Client: One leucine in a target loop has a tryptophan, a leucine and a tyrosine of my nanobody gathered around it. The target is a DUF2167 domain-containing protein from Cardiobacterium, possibly just one domain: MTDIATLTPPKGWKILNRTEQQTFIREHLGDTSDIIAIALPNGGDGSVFAQLSYSPVGYVDDNIPIDPTRVRQGISEDLDILNQESGLSGKDAVRWKTFAPAPKYDQASRCVEYGVELSVSGDPALNLYKMCLVRNGALILTLVGTPEDGLELSHWVITPQNDLRYERFDPKSDRRAEGNLINLLLMNRFI

The starting nanobody is: QVQLVETGGGLVQAGGSLRLSCAASGSTSSIWLNGWFRQAPGKEREFVATIIVSSGSTYYADSVKGRFTISRDNGKNMVYLQMHSLKPEDTAIYYCAAIRLRFSLFSDSYWYWGQGTQVTVSS

Folding the sequences together gives this model.
Amino acid sequence: MTDIATLTPPKGWKILNRTEQQTFIREHLGDTSDIIAIALPNGGDGSVFAQLSYSPVGYVDDNIPIDPTRVRQGISEDLDILNQESGLSGKDAVRWKTFAPAPKYDQASRCVEYGVELSVSGDPALNLYKMCLVRNGALILTLVGTPEDGLELSHWVITPQNDLRYERFDPKSDRRAEGNLINLLLMNRFI
Amino acid sequence: QVQLVETGGGLVQAGGSLRLSCAASGSTSSIWLNGWFRQAPGKEREFVATIIVSSGSTYYADSVKGRFTISRDNGKNMVYLQMHSLKPEDTAIYYCAAIRLRFSLFSDSYWYWGQGTQVTVSS
């Protein structure tokens, strides 16, 4: 959906059309209406991919400090649920390894970039995130793969629609997000 | 994309046996884990058995240990659930499932699911 933002991939990737995207979401990601773009490497089987989502939580004040410990804890709790639901323990469990890197807010771009490295039955997995504040919420780019896939957030461009830019906030007509949502957004816990 | 199709369900008397099969097709080379889940009427879907593709390690719910065996034929992308000593409480729709090695933390679902096959155990 292009009326929120445009995702520009690096060479060697393609943006899925609407039909392909709906099939991918249904088969891989479940029922989520917040996804506005998906990209795959040319010739890929969907195990490495990118997604752009929009969280319309309202205007987020950008002077709230990021708490990486809380973000780590929330992600680790989600991994514990996955392990329990799958019957997994020991070396086969999905485990937190490290931030790659820890989340840090860049005031100039109004984005947070971070990465999470996991162990999946002893094999490395990597999720990279770029969360950018916009007028009515946040845009979140997620790159999914492994450290060996050469994923780099700097190769991707997110272009919000002009009316969605953070600086376009209008206190008379727009809603503010509640409280300290930035850390919840960073751990995919937003309402 | 991974598509899963279950077969082998049916009606069986208590104490009997069934073997469920699950054919995986599509982008199967990156599957990390296969599993079987079940859902009885009025209950939530529950874990039955899983197998890690690379190691062959298996895990079972306590309620089926010693009675059910999960296995995988890697060459054919087939997953099996051999069920013995069936009880009326095993009555459920049984789902084949898979997780890819790589998945999104910003997804609420890691699982690929089949359409399910009914198992009914009469007393």

Consultant: That is target L88, numbering each chain sequentially rather than by an antibody scheme. All structures here are models, and the binding effects estimated from them have not been tested experimentally.

Client: Take L101G with Y110S, both in CDR3. L101 grazes target V120, and Y110 rests on target L82.

Consultant: Predicted affinity falls steeply, and no reliable pose emerges. Shrinking both side chains may remove support for the loop, so the start remains the working design.

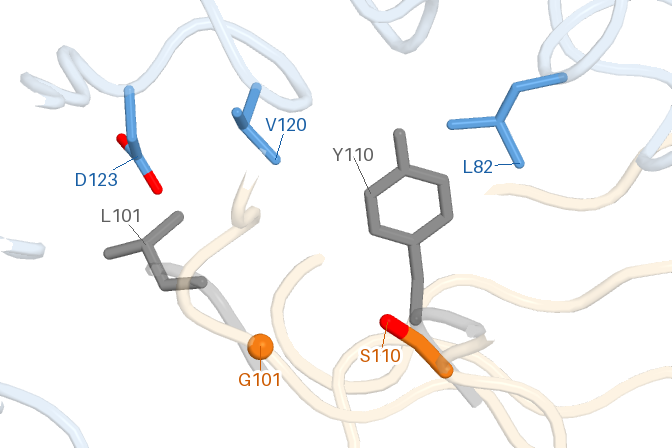
L101G and Y110S near target L82, V120 and D123, with old side chains gray, new ones orange and target residues blue. Dashes in these pictures mark polar contacts in a single prediction; the discussion ignores those that don't recur across predictions.

Client: What about F103W? This CDR3 phenylalanine also lies against target L82.

Consultant: It is predicted to bind worse. The tryptophan meets target A125 and G145, and its backbone hydrogen-bonds to N127, but binder L105 loses target V116 and Y129. The larger ring probably displaces its neighbors.

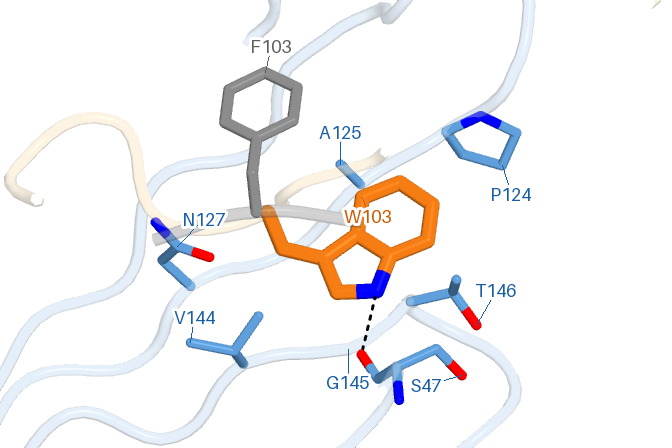
F103W with target A125, N127 and G145.

Client: And I52R with D108S? I52, in CDR2, touches target D92, while D108, in CDR3, has no lasting contact.

Consultant: Computed binding goes down sharply, with no trustworthy pose. Arginine beside an aspartate sounds attractive, but may not fit there. Either replacement could be responsible.

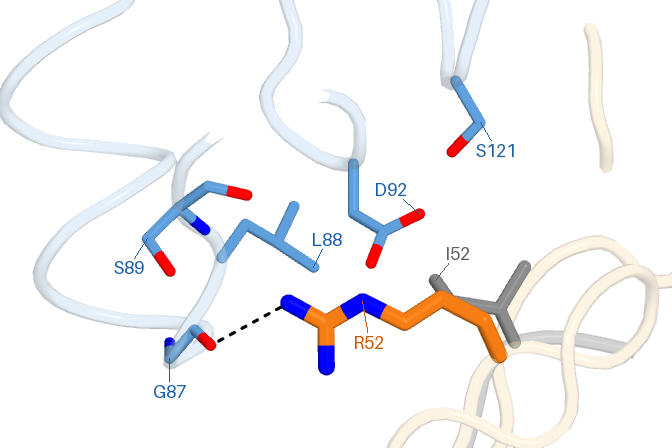
I52R near target L88, D92 and S121.

Client: Next is S104N with Y110R, in CDR3. S104 brushes target Q51, N127 and T142; Y110 rests on target L82.

Consultant: The pair is predicted to boost binding and becomes the working design. N104 hydrogen-bonds to target Y129 and packs against T142. R110 keeps the L82 contact and forms a salt bridge with target D78. Arginine plausibly suits that helix by offering both a greasy stem and a charged tip, though the replacements share the credit.

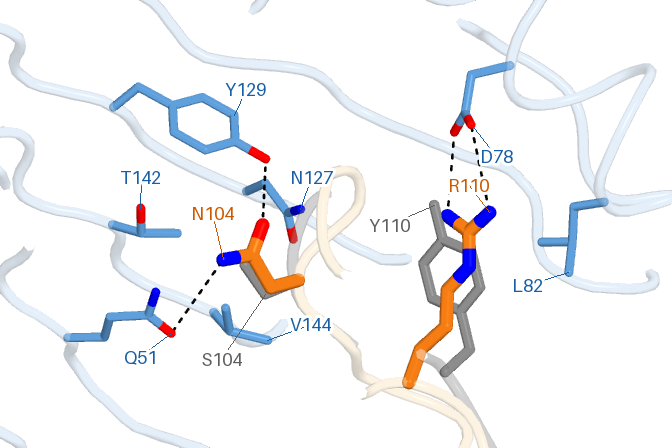
S104N and Y110R with target D78, L82, Y129 and T142.

Client: How about T50V with W111L? T50 in CDR2 and W111 in CDR3 both touch target S86, and T50 hydrogen-bonds to its backbone.

Consultant: Predicted affinity falls a long way, and the pose is uncertain. Valine lacks threonine's hydroxyl and leucine covers less surface than tryptophan; either loss could matter.

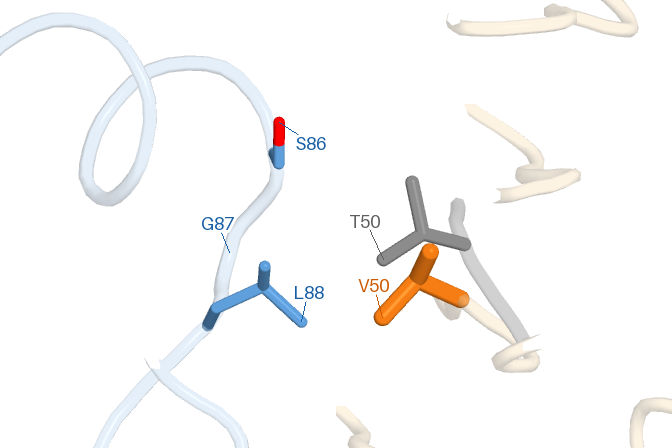
T50V beside target S86, G87 and L88.

Client: Suppose we make F103Y. F103 now contacts target L82, and its backbone hydrogen-bonds to target N127.

Consultant: That is predicted to diminish binding. The pose shifts, placing the tyrosine against target F24, H28, L29 and F49, while binder W32, T50 and R102 lose contacts. As with tryptophan, a bigger, more polar ring seems to suit this spot less well.

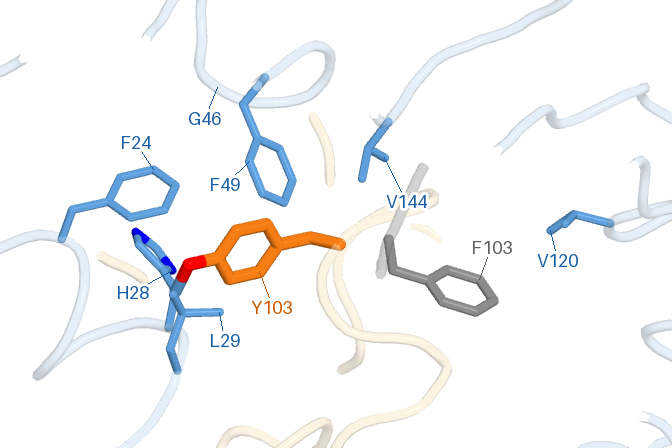
F103Y with target F24, H28, L29 and F49.

Client: What of L101V with S109K, in CDR3? L101 sits against target V120 and D123; S109 skims target L29 and G30.

Consultant: This design is predicted to bind much worse. V101 only grazes target V120 and A125, although K109 meets target G30 and binder R100 gains a salt bridge to target D45. Valine's shorter reach may cost more than those contacts return.

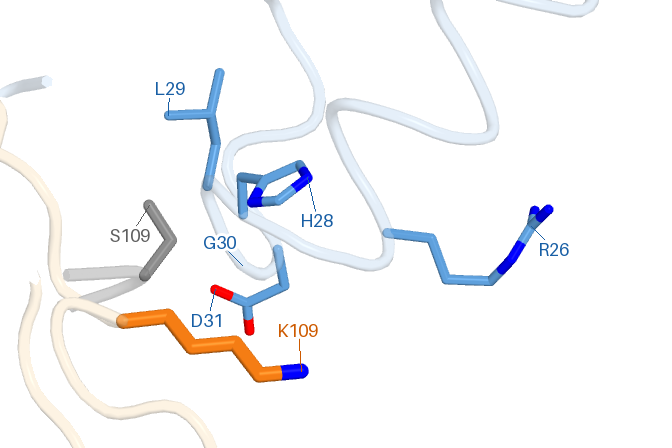
S109K near target H28, L29, G30 and D31.

Client: Then R100Y with S109V? R100, in CDR3, has no steady partner in the working design, and S109 skims target L29 and G30.

Consultant: Computed binding goes down heavily. Y100 scarcely reaches target E27 and H28, and V109 holds nothing. Binder L101 loses target V120 and the R110 salt bridge disappears, suggesting a wider disturbance of the loop.

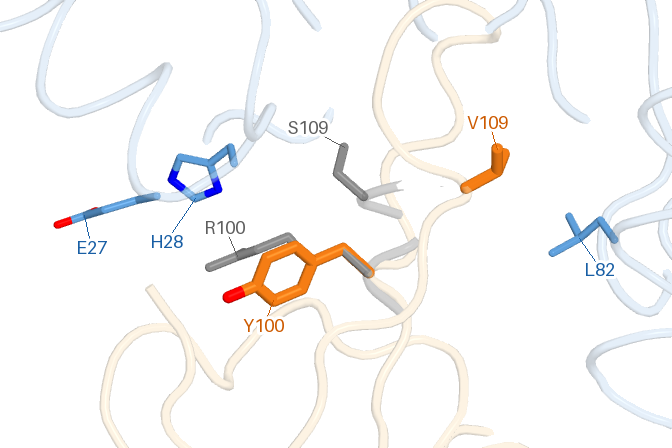
R100Y and S109V near target E27, H28 and L82, with the old binder overlaid on the new pose.

Client: Consider F106Y, in CDR3, where the phenylalanine contacts target I75, Y129 and R189.

Consultant: Predicted affinity is essentially unchanged, so the working design keeps F106. The tyrosine hydrogen-bonds to target Y114 and the L185 backbone, and lies against Y129, L186 and M187. Those bonds may merely repay the cost of taking a hydroxyl out of water.

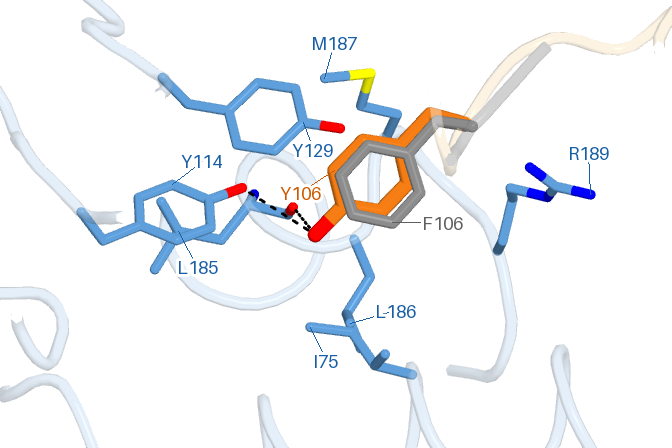
F106Y with target Y114, Y129, L185, L186 and M187.

Client: What about I52R with F106I? I52 now touches target L88 and D92, and F106 touches target I75, Y129 and R189.

Consultant: They are predicted to diminish binding greatly, leaving no dependable pose. I52R appears in both this pair and an earlier one, making it a suspect, but losing the aromatic ring could also hurt.

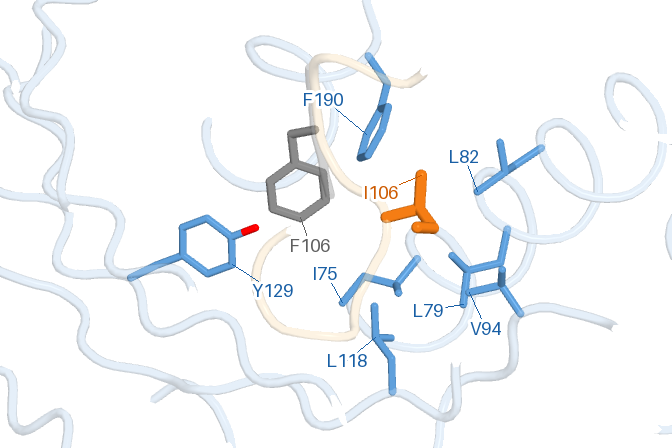
F106I near target I75, L79 and Y129, with the variant overlaid on the earlier pose.

Client: And I52Q alone, replacing that same isoleucine against target L88 and D92?

Consultant: Predicted affinity falls drastically, again without a credible pose. Together with the arginine designs, this suggests that a compact hydrophobic side chain suits the surface beside L88 better than a long polar one.

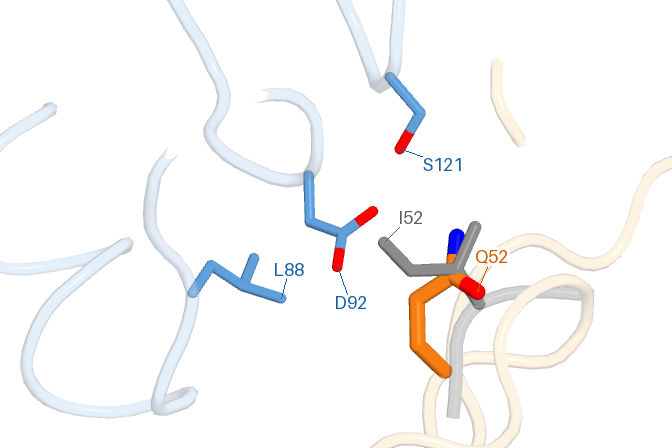
I52Q beside target L88, D92 and S121.

Client: Next, R102G with N104S, in CDR3. R102 contacts target S47, G145 and T146 and forms a salt bridge with D149. N104 hydrogen-bonds to target Y129 and touches T142.

Consultant: The design is predicted to bind far worse. G102 just brushes target S47, F49 and V144, and S104 hardly reaches target N127. Both side chains give up polar bonds and packing, so both may contribute.

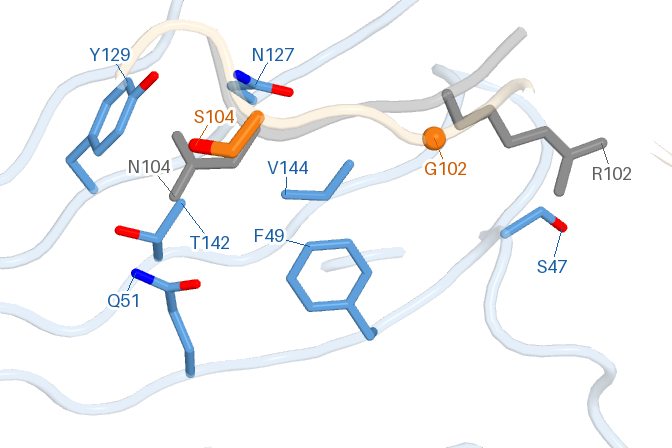
R102G and N104S with target S47, F49, N127 and V144.

Client: What does R100S do alone, given that R100 has no steady target contact?

Consultant: Computed binding goes down sharply. Serine barely reaches target H28, binder W32 loses target S121, and the R110 salt bridge breaks. R100's own contacts do not explain this; it may help shape CDR3.

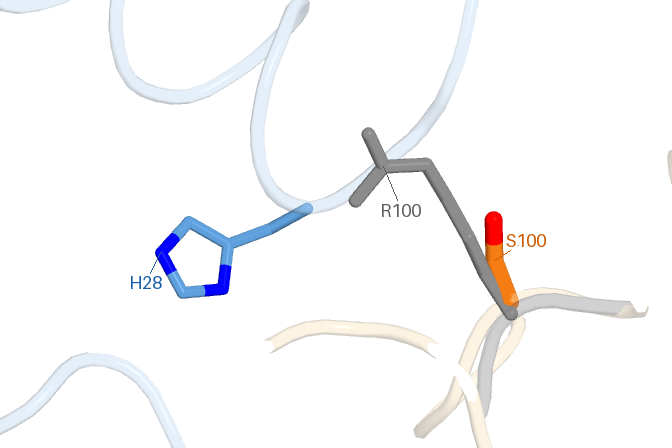
R100S near target H28, with the old binder overlaid on the new pose.

Client: How about L105W? In the working design, this CDR3 leucine nestles against target I75 and L79.

Consultant: Predicted affinity falls. Tryptophan reaches target V116, L118, N127 and Y129, but binder Y59 and F103 lose hydrogen bonds and L101 loses target V120. The bulk probably unsettles the surrounding fit.

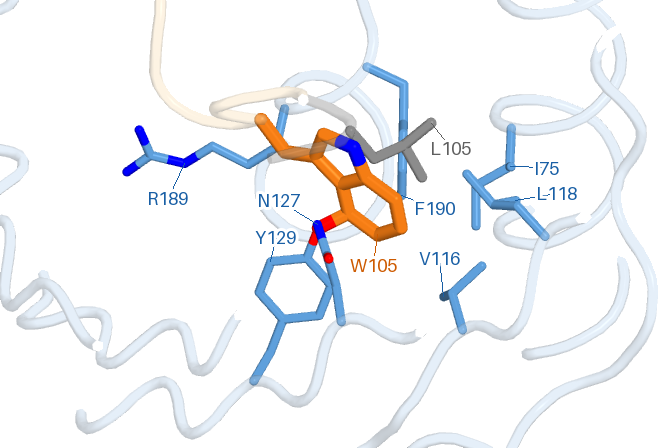
L105W with target V116, L118, N127 and Y129.

Client: And N104A with S109E? N104 bonds to target Y129 and touches T142, while S109 skims target L29 and G30.

Consultant: This is predicted to diminish binding. A104 retains T142 but loses the hydrogen bond, E109 finds no stable partner, and binder F106 leaves target Y129. That fits a useful role for asparagine, though the added negative charge could matter too.

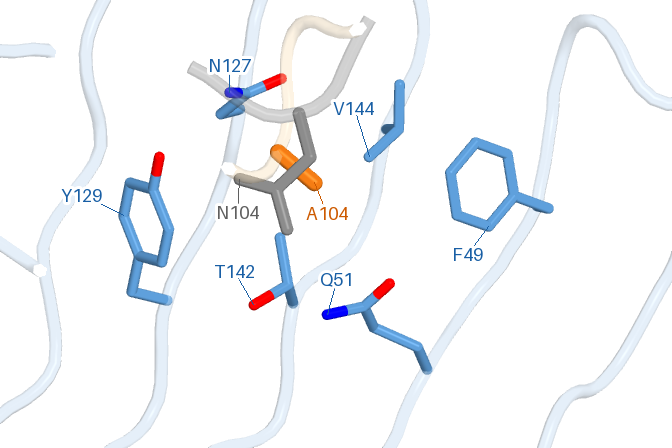
N104A near target N127, Y129 and T142.

Client: Take R102V by itself, replacing the arginine that meets target S47, G145, T146 and D149.

Consultant: It is predicted to bind much worse. Valine only grazes target H28 and L29, and both the N104 hydrogen bond and the R110 salt bridge go. As the glycine design hints, arginine's length and charge probably help position the loop.

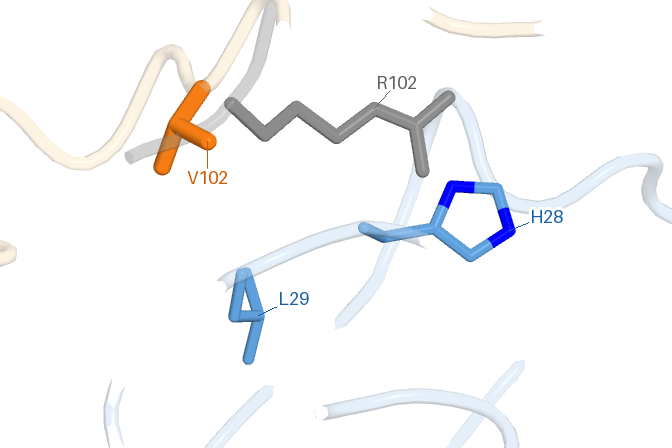
R102V near target H28 and L29, with the old binder overlaid on the new pose.

Client: What about Y112R, in CDR3? The tyrosine lies against target H28 and hydrogen-bonds to it.

Consultant: Computed binding goes up, making this the working design. R112 stays against H28 and hydrogen-bonds to the target E27 backbone. Binder R100 and S109 gain bonds to the backbones of target G46 and D31, respectively, although binder Y59 loses one to target S89. Arginine's flexible hydrogen-bond donor likely suits the carbonyls near this helix end.

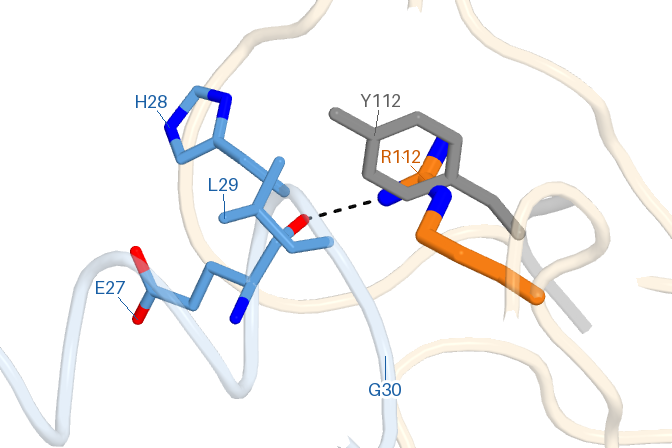
Y112R with target E27, H28, L29 and G30.

Client: And G26V, in CDR1, where glycine makes no steady target contact?

Consultant: Predicted affinity rises, and the replacement stays. Valine has no steady contact either, and binder W32 loses packing against target S121, so the contacts offer no explanation. It might stiffen CDR1.

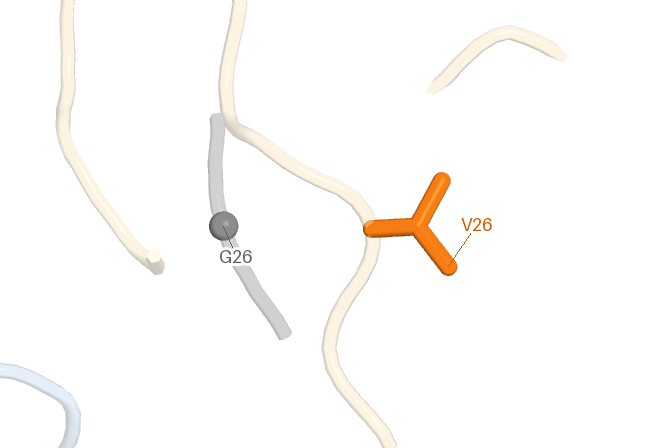
G26V with the old binder overlaid on the new pose and no target residue close enough to draw.

Client: Which design is best overall?

Consultant: The one carrying G26V, S104N, Y110R and Y112R. It is predicted to bind far better than the start, with a confidently modeled interface: QVQLVETGGGLVQAGGSLRLSCAASVSTSSIWLNGWFRQAPGKEREFVATIIVSSGSTYYADSVKGRFTISRDNGKNMVYLQMHSLKPEDTAIYYCAAIRLRFNLFSDSRWRWGQGTQVTVSS

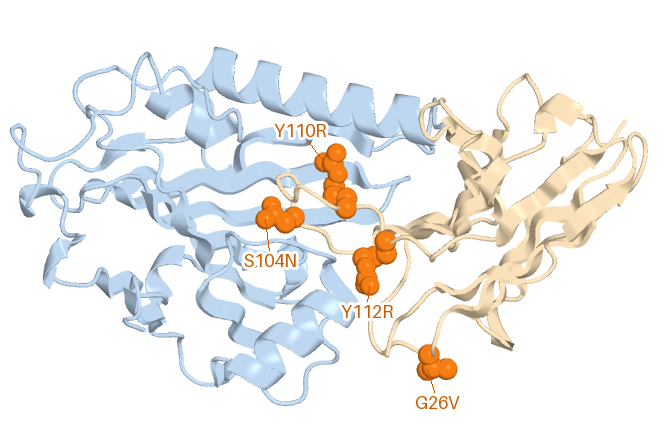
The final complex, with the target pale blue, the binder pale orange and the changed side chains as orange spheres.

Client: So what does this target want from a binder?

Consultant: The predictions favor a hydrophobic CDR3 center: binder F103 against target L82 and V120, L105 against target L79, V116 and L118, and phenylalanine or tyrosine at binder 106 against target Y129. Around target S86 to D92, they favor keeping binder W32, T50, Y59 and a compact, nonpolar I52.

Nearby, they favor polar side chains with reach: binder N104 toward target Y129, R110 toward target D78, and R112 toward the target backbone at R26 and E27. Binder R100 and R102 appear worth preserving, and V26 is favored for reasons the contacts leave open.

They disfavor larger rings at binder 103, tryptophan at 105, long polar residues at 52, and small substitutes for the arginines at 100 and 102. Shortening binder L101 also looks risky, though it is only seen alongside other replacements.